# Side-chain replacements in an antibody Fv against DicA

The target was the transcriptional repressor DicA, from Eubacteriales.

Target sequence: MVVDTFKLGNRLRELRENIHATQQELAEALEVSHSYYSRLEEGRRGMTLKTLYRLVDYYDTDANTILDIPKKEERKRGR

Starting Fv, numbered sequentially along each chain: VH: EVQLQQSGTVLARPGASVKMSCEASGYDYRFYAIHWVKQRPGQGLEWIGAIDTYKGRASYIQKFKGKAKLTAVTSTTSVYMELSSLTNEDSAVYYCTLFAFDQYSSYWGQGTLVTVSA VL: EIVLTQSPVTLSVTPGDSVSLSCRASRDVDNYLHWFQQTSHESPRLLIKYASTLASGIPSRFSGSGSGTDFTLSINSVETEDFGMYFCQQSSFGTLTFGGGTKLEIK

Here is the predicted structure of the unmutated complex.
């Protein structure tokens, strides 16, 4: 499986905009610069495992939700 | 299915306050904020603000700071908007809405009509 | 604060015509621009997210393009259910702003 940083970046943007949070709020929660976070959403920078763990904590969810990789049963339903 | 049910029509006098409700269901409130939008008769849409009931965060466009107040019962899908110091310019339909960009969708309540008259 | 200017204000067409609606932002909003439709006296619905991605259930005759400050909504072969109001909305900078709208009406 090849990591698509643009697809991942779009996913991060949608998660953030769904709750009407700013990029600055996300950057502060992830303890990174605004510029670093902005580049994650643009797909210009790959996500680290540390960042993934912090996103899981920030959104109070699981890695599948952050990465937009549905569980095997959910993938059969056509998500 | 996502549903947004709004409280009924309000008739009010200038200078009064009104509080309206939006009962949202069928979604995980952890992942979606509720937005409020004003539409005066025959006019366009104006964004008022949004509330994230899970993180306890509300935000407003500058024009509506001090005019509108968004509140909710903690960790619920019940959201309220209070408009204060009403004038004729506050006469409008007010929508609550949820933008679900990850679902390629938006969900809107039916609107609450507020009429302010002397 | 970001101003979105939509043009034309009113567009009169016959079903079957193809049309383009313009939205211009006063500041660069990247692709954080969305389009909504409001027909009759109903609530608005999402047509296009992030400049060019169709919303769920929206027919392929709708398309969007642009980035930065200049955006276009295109309707290929207008159908009778398409008449109504069209609004652009930006989601940059921590606030949302709508354009003034374009009314699509039958000639």
């Amino acid at each position: 499986m090849v990591v698509d940083t643009f697809k991942l970046g779009n996913r991060l943007r949608e998660l953030r905009e769904n709750i009407h949070a700013t990029q600055q709020e996300l950057a502060e929660a992830l303890e990174v610069s605004h510029s670093y976070y902005s580049r994650l959403e643009e797909g210009r920078r790959g996500m680290t495992l540390k960042t993934l763990y912090r996103l899981v904590d920030y959104y109070d969810t699981d890695a599948n939700t952050i990465l937009d990789i549905p569980k095997k049963e959910e993938r059969k339903r056509g998500r | 299915e996502v549903q947004l049910q709004q409280s009924g029509t309000v008739l009010a006098r200038p200078g009064a306050s009104v509080k309206m409700s939006c009962e949202a269901s069928g979604y995980d409130y952890r992942f979606y904020a509720i937005h409020w939008v004003k539409q005066r008769p025959g006019q366009g849409l104006e964004w008022i603000g949004a509330i994230d009931t899970y993180k306890g965060r509300a935000s407003y466009i500058q024009k509506f700071k001090g005019k509108a107040k968004l509140t909710a019962v903690t960790s619920t899908t019940s959201v309220y908007m209070e408009l204060s110091s009403l004038t004729n310019e506050d006469s409008a339909v007010y929508y609550c809405t949820l933008f679900a960009f990850d679902q390629y969708s938006s969900y809107w309540g039916q609107g609450t009509l507020v009429t302010v008259s002397a | 604060e970001i101003v979105l200017t939509q043009s034309p204000v009113t567009l009169s067409v016959t079903p079957g015509d193809s049309v383009s609606l313009s939205c211009r932002a006063s500041r660069d909003v990247d692709n954080y621009l969305h389009w909504f439709q409001q027909t009759s006296h109903e609530s608005p619905r999402l047509l296009i997210k992030y400049a060019s991605t169709l919303a769920s259930g929206i027919p392929s005759r709708f398309s969007g393009s642009g980035s930065g400050t200049d955006f276009t909504l295109s309707i290929n072969s207008v159908e009778t259910e398409d008449f109504g109001m069209y609004f652009c909305q930006q989601s940059s900078f921590g606030t949302l702003t709508f354009g003034g709208g374009t009314k699509l009406e039958i000639k």

Every structure, and every gain, loss or tie in affinity, was computed rather than measured.

## VL Y50N

Following VL Y50N, the Fv was predicted to bind far less tightly than the starting design. In CDR-L2, VL Y50 had rested against R13 and E17 on a target helix and hydrogen-bonded to E17. With asparagine, no reliable binding pose emerged, probably because a short amide cannot cover the surface that a ring does. The starting design remained the current lead.

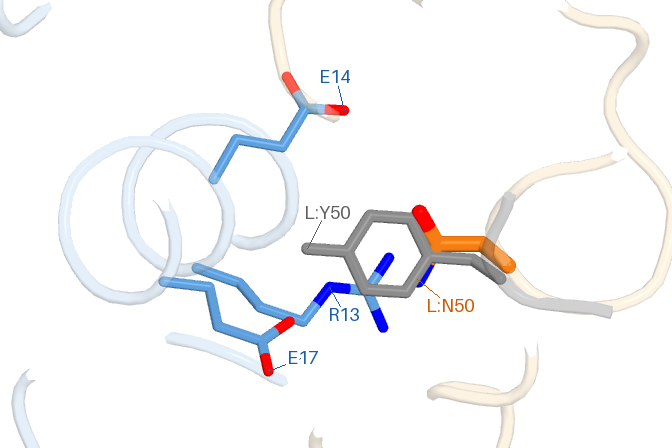
VL Y50N overlaid on the earlier pose, with the old side chain gray, the new one orange, and target R13, E14 and E17 blue. Only one of the repeated predictions is pictured each time, with dashes for its possible hydrogen bonds; the text goes by what most predictions agree on, which may be fewer bonds.

## VL L96F

Carrying VL L96F, the modelled complex appeared much less stable than the current lead. VL L96, in CDR-L3, had lain against H20 in a target loop, which VH H35, W47 and A50 also enclosed. The mutant could not be placed with confidence, suggesting that this crowded site had no room for a phenyl ring.

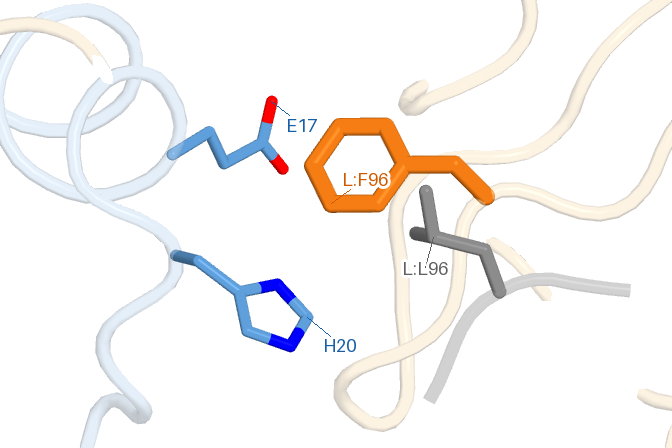
VL L96F with target E17 and H20.

## VL Y32F/Y50R

After VL Y32F/Y50R, the Fv showed a large loss in predicted affinity. Both tyrosines had packed against target R13 and E17, and VL Y32, in CDR-L1, had hydrogen-bonded to target E41. No convincing complex formed. Arginine might suit the nearby glutamates, but it also brought positive charge toward target R13 and removed a ring. Either replacement could have been responsible.

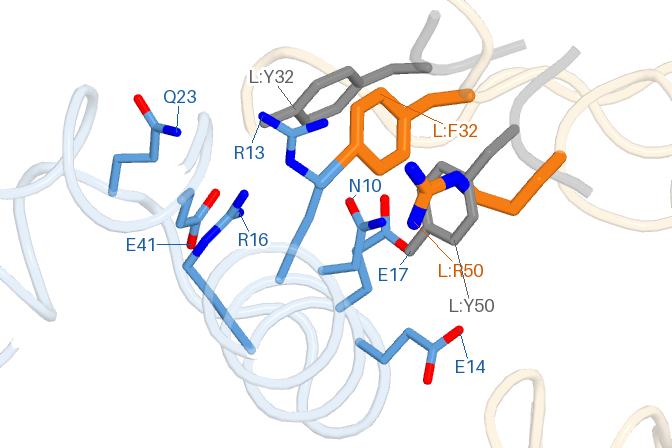
VL Y32F/Y50R with target residues including R13, E17 and E41.

## VH D52N

With VH D52N, predicted affinity was raised relative to the current lead. This CDR-H2 position only grazed target I19 before and after, while VH R57 lost its hydrogen bonds to the target's I19 and H20 backbone and its packing on A21. The contacts therefore did not explain the gain, although shedding a negative charge near backbone carbonyls may have helped. This mutant became the current lead.

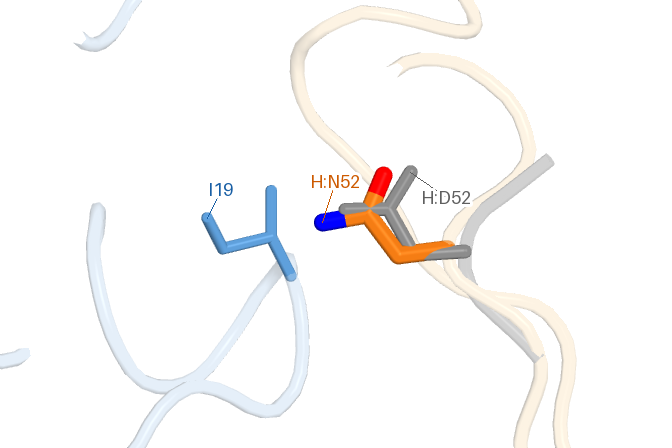
VH D52N with target I19.

## VH S59L/D102V

Following VH S59L/D102V, binding was expected to be far weaker. VH S59, in CDR-H2, had hydrogen-bonded to target H20. VH D102, in CDR-H3, had formed a salt bridge with target R11 and a hydrogen bond with N18. Hydrocarbon side chains can make none of these bonds, and the mutant had no dependable pose. The share of each replacement was unresolved.

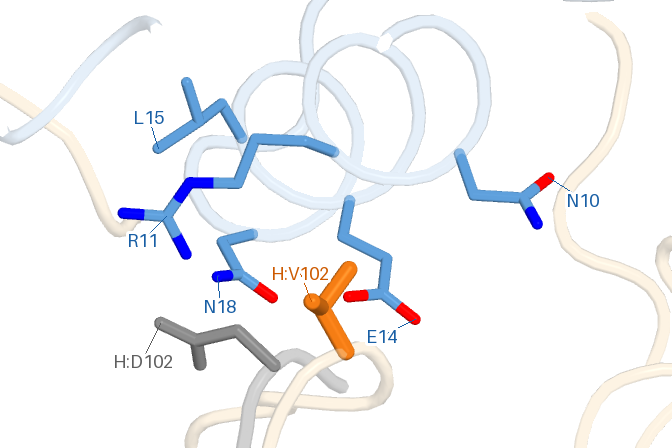
VH D102V overlaid on the earlier pose, with target residues including R11 and N18.

## VH K55M

Carrying VH K55M, the complex appeared less stable in the model than the current lead. The CDR-H2 lysine had both packed against target Y58 and hydrogen-bonded to its backbone. Methionine kept only the packing. VH N52 gained a hydrogen bond to the target's I19 backbone, but this apparently did not make up for the lysine's amino group.

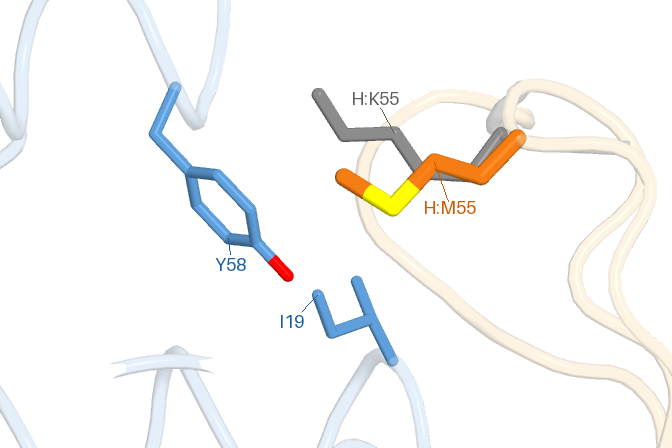
VH K55M with target I19 and Y58.

## VH A33V

After VH A33V, predicted affinity fell steeply. VH A33, in CDR-H1, had made a backbone-to-backbone hydrogen bond with target N18 and nestled against I19. Such a bond requires the chains to approach closely. Valine yielded no credible pose, plausibly because its branched side chain held them apart.

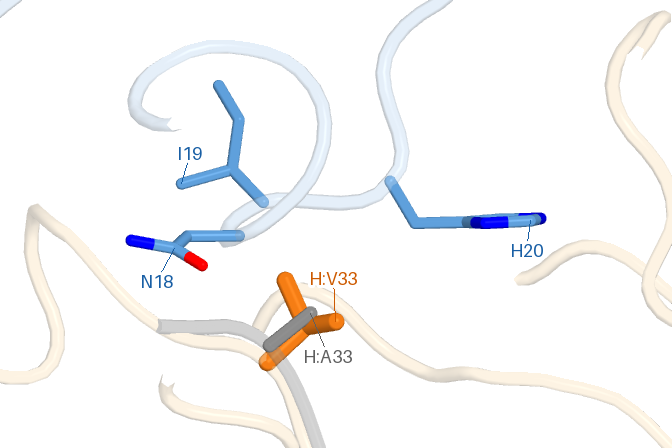
VH A33V with target N18, I19 and H20.

## VH N52I/VL G94Y

With VH N52I/VL G94Y, computed affinity was greatly lowered. VH N52 had lightly touched target I19, and the backbone of VL G94, in CDR-L3, had hydrogen-bonded to target H20. The model found no settled arrangement for the mutant. Tyrosine may have crowded the target loop or distorted a turn that needed glycine, but isoleucine could also have been at fault.

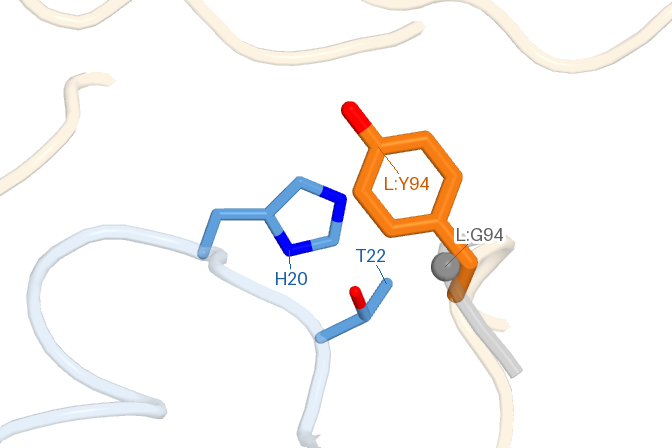
VL G94Y with target H20 and T22.

## VL Y50T

Following VL Y50T, the Fv was predicted to bind much more weakly. In the current lead, VL Y50 spanned target R13, E14 and E17 and hydrogen-bonded to E17. Threonine retained a hydroxyl, yet gave no reliable pose. As with asparagine, a small polar group seemed a poor substitute for a broad ring.

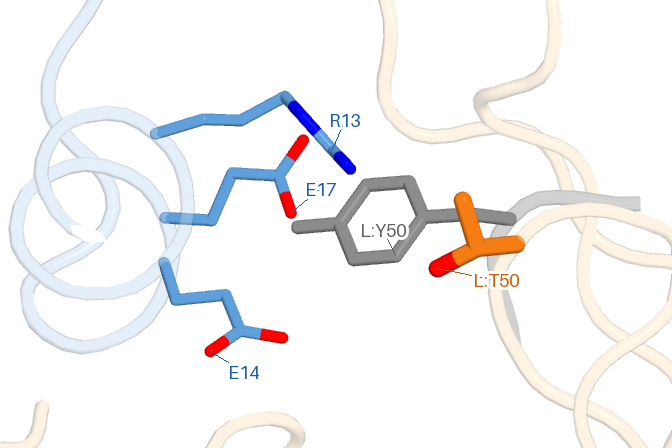
VL Y50T with target R13, E14 and E17.

## VL L96D

Carrying VL L96D, the modelled complex appeared more stable than the current lead. Leucine had by now only brushed target H20, whereas aspartate hydrogen-bonded to it, and the bond from the VL G94 backbone to H20 disappeared. A carboxylate is a good acceptor for a histidine NH. Together with the phenylalanine result, this suggested that the site preferred a compact polar partner to hydrophobic bulk. The mutant became the current lead.

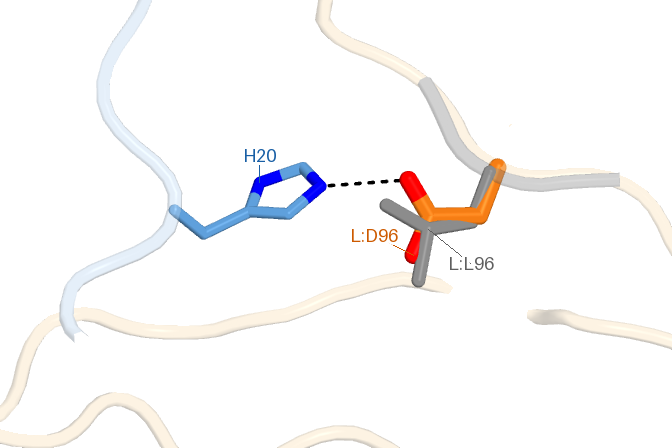
VL L96D with target H20.

## VH Y54K/F101V

After VH Y54K/F101V, the Fv showed a loss in predicted affinity. At VH 54, in CDR-H2, lysine kept the packing on target D60 and exchanged a hydrogen bond for a salt bridge. At VH 101, in CDR-H3, valine preserved the packing on target E14 and E17 and the backbone bond to N18.

Elsewhere, VH D102 and VL D96 gained packing, but VH S59 lost its bond to target H20, and the salt bridges from VH D102 to target R11 and VL K49 to target E14 broke. These indirect losses may have outweighed the new ion pair.

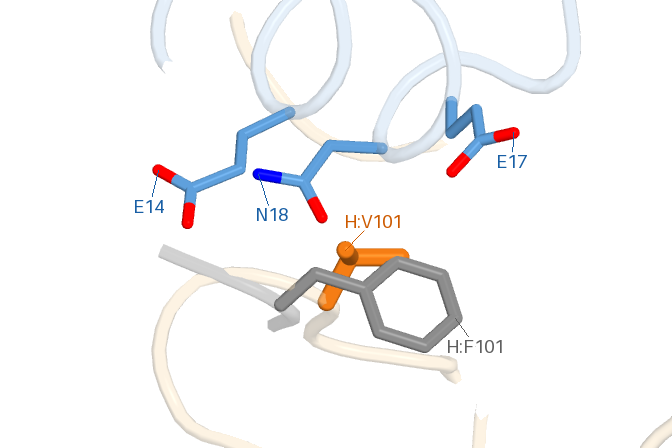
VH F101V with target E14, E17 and N18.

## VH A33V

With VH A33V, now in a lead containing VH N52 and VL D96, predicted affinity was again sharply lowered. Alanine had still packed on target I19 and shared a backbone hydrogen bond with N18, and valine again left the pose uncertain. The apparent limit on size had survived the changes around it.

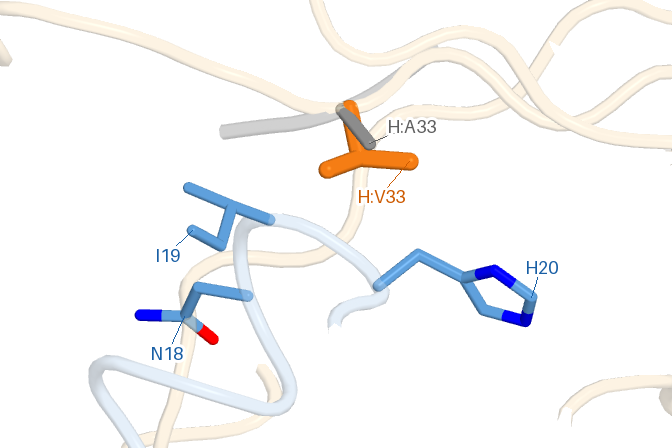
VH A33V overlaid on the earlier pose, with target N18, I19 and H20.

## VH F31L/A100N

Following VH F31L/A100N, the Fv was expected to bind less tightly. VH F31, in CDR-H1, had packed on target T61 and T65, while leucine contacted Y59 and T61. VH 100, in CDR-H3, only skimmed target N18 as either residue. VH R30 gained a salt bridge to target D60, and VH F101 and D102 gained packing, so the contacts offered no clear reason for the decline.

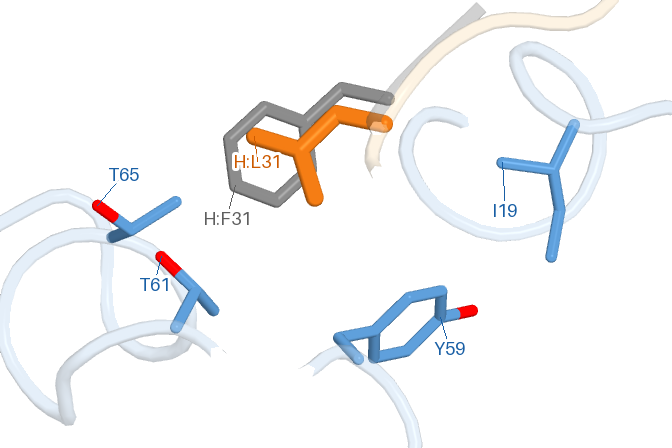
VH F31L with target I19, Y59, T61 and T65.

## VH F99D

Carrying VH F99D, the predicted complex appeared far less stable. VH F99 had made only marginal contact with target N18, yet aspartate left no trustworthy pose. The phenylalanine may have supported CDR-H3 from within, a role that a small charged residue would fill badly.

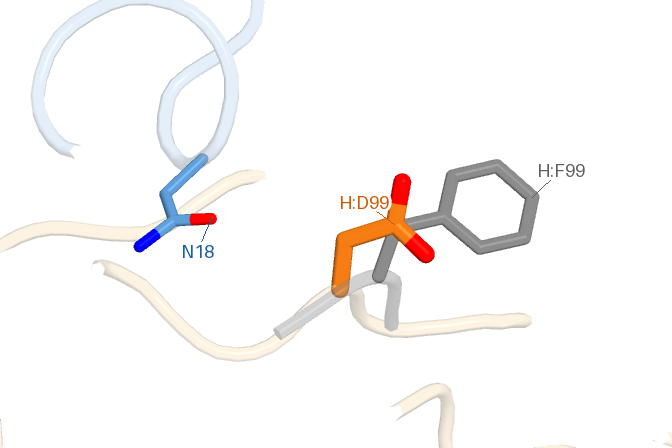
VH F99D overlaid on the earlier pose, with target N18.

## VH Y104N/VL Y50F

After VH Y104N/VL Y50F, the Fv showed a gain in predicted affinity. VH 104, in CDR-H3, had no lasting target contact in either form. VL F50 kept the packing on target R13 and E17 without the tyrosine's hydrogen bond, implying that the ring mattered more than the hydroxyl.

VH F31 also lost contact with target T65, and VH D102 its salt bridge to target R11. The contacts did not account for the gain, and neither replacement could be credited alone. Both entered the current lead.

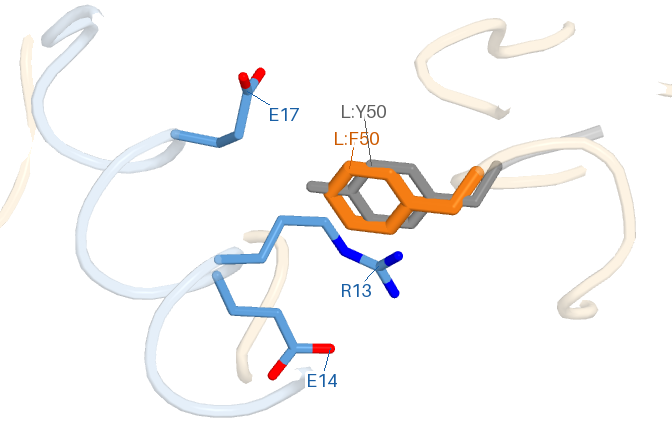
VL Y50F with target R13, E14 and E17.

## VH F101W/VL F50W

With VH F101W/VL F50W, predicted affinity was raised again. VH W101 kept the packing on target E14 and E17 and the backbone bond to N18. VL W50 retained target R13 and E17 and added both packing and a hydrogen bond to E14, while VL Y32 lost a hydrogen bond to target R16. An indole offers a wider face and an NH donor, which could suit this glutamate-rich helix, but the replacements were not tested separately. Both were carried into the current lead.

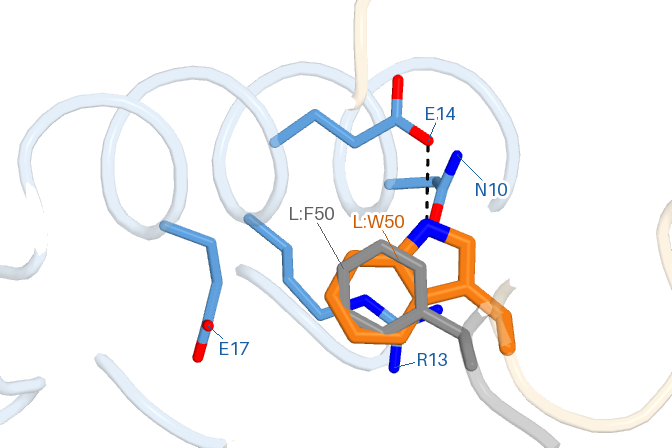
VL F50W with target N10, R13, E14 and E17.

## VH F31L/W101V

Following VH F31L/W101V, the Fv was predicted to bind about as tightly as the current lead. Leucine kept the packing on target Y59 and T61, and valine maintained the contacts with target E14, E17 and N18. VH R30 and D102 gained contacts, and VL D30 was no longer close to the like-charged target E42, but VL Y32 and W50 lost hydrogen bonds to target Q23 and E14, respectively.

Neither VH ring seemed essential here. That hinted that VH Y54K and A100N had caused the earlier paired losses, although the backgrounds differed. The current lead was kept.

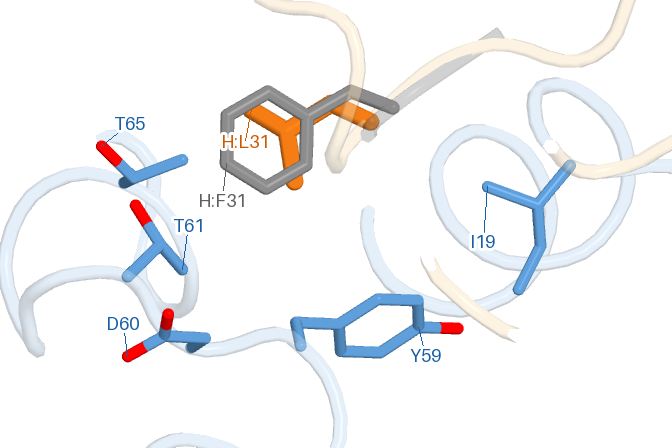
VH F31L with target residues including Y59 and T61.

## VL S91T

Carrying VL S91T, the modelled complex appeared about as stable as the current lead. Serine and threonine at this CDR-L3 position both hydrogen-bonded to target E17, so the extra methyl group seemed tolerated without benefit. The replacement was not retained.

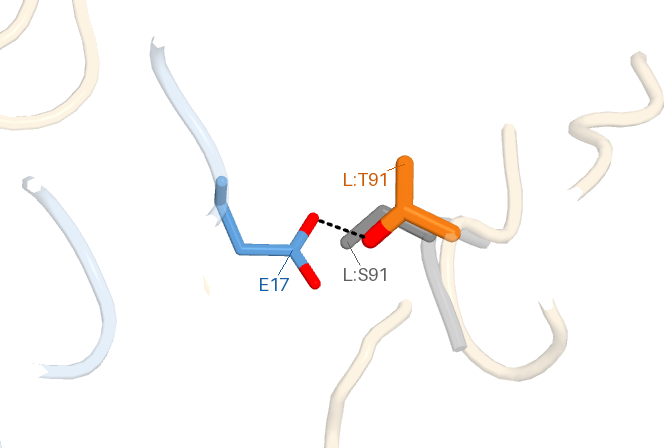
VL S91T with target E17.

## What the predictions favored against DicA

The best design carried VH D52N/F101W/Y104N and VL Y50W/L96D. Its modelled interface was confident, and its predicted binding was far stronger than that of the starting Fv.

Final sequence: VH: EVQLQQSGTVLARPGASVKMSCEASGYDYRFYAIHWVKQRPGQGLEWIGAINTYKGRASYIQKFKGKAKLTAVTSTTSVYMELSSLTNEDSAVYYCTLFAWDQNSSYWGQGTLVTVSA VL: EIVLTQSPVTLSVTPGDSVSLSCRASRDVDNYLHWFQQTSHESPRLLIKWASTLASGIPSRFSGSGSGTDFTLSINSVETEDFGMYFCQQSSFGTDTFGGGTKLEIK

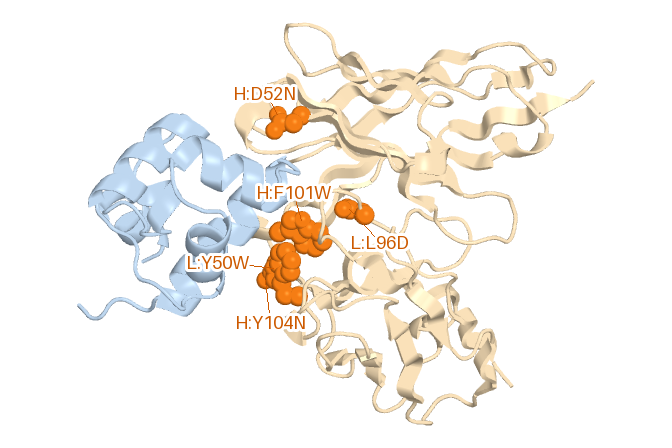
The final complex, with DicA pale blue, the Fv pale orange and side chains that differ from the start as orange spheres.

Along the target helix bearing R13, E14 and E17, the predictions favored an aromatic ring at VL 50, with tryptophan in the best design. VL Y32 added packing, and a small hydroxyl residue at VL 91 bonded to target E17. VH 101 accepted different hydrophobic side chains while its backbone held target N18, which VH D102 also bonded.

Around target I19 and H20, the predictions favored compact residues: alanine at VH 33, asparagine at VH 52 and aspartate at VL 96, with VH S59 also bonding to H20. Near target Y58 to T61, they favored keeping the hydrogen-bonding VH K55 and, less certainly, VH Y54.

The clearest things to avoid were small polar residues at VL 50, added bulk at VH 33 or VL 96, and aspartate in place of VH F99, all of which brought large predicted losses.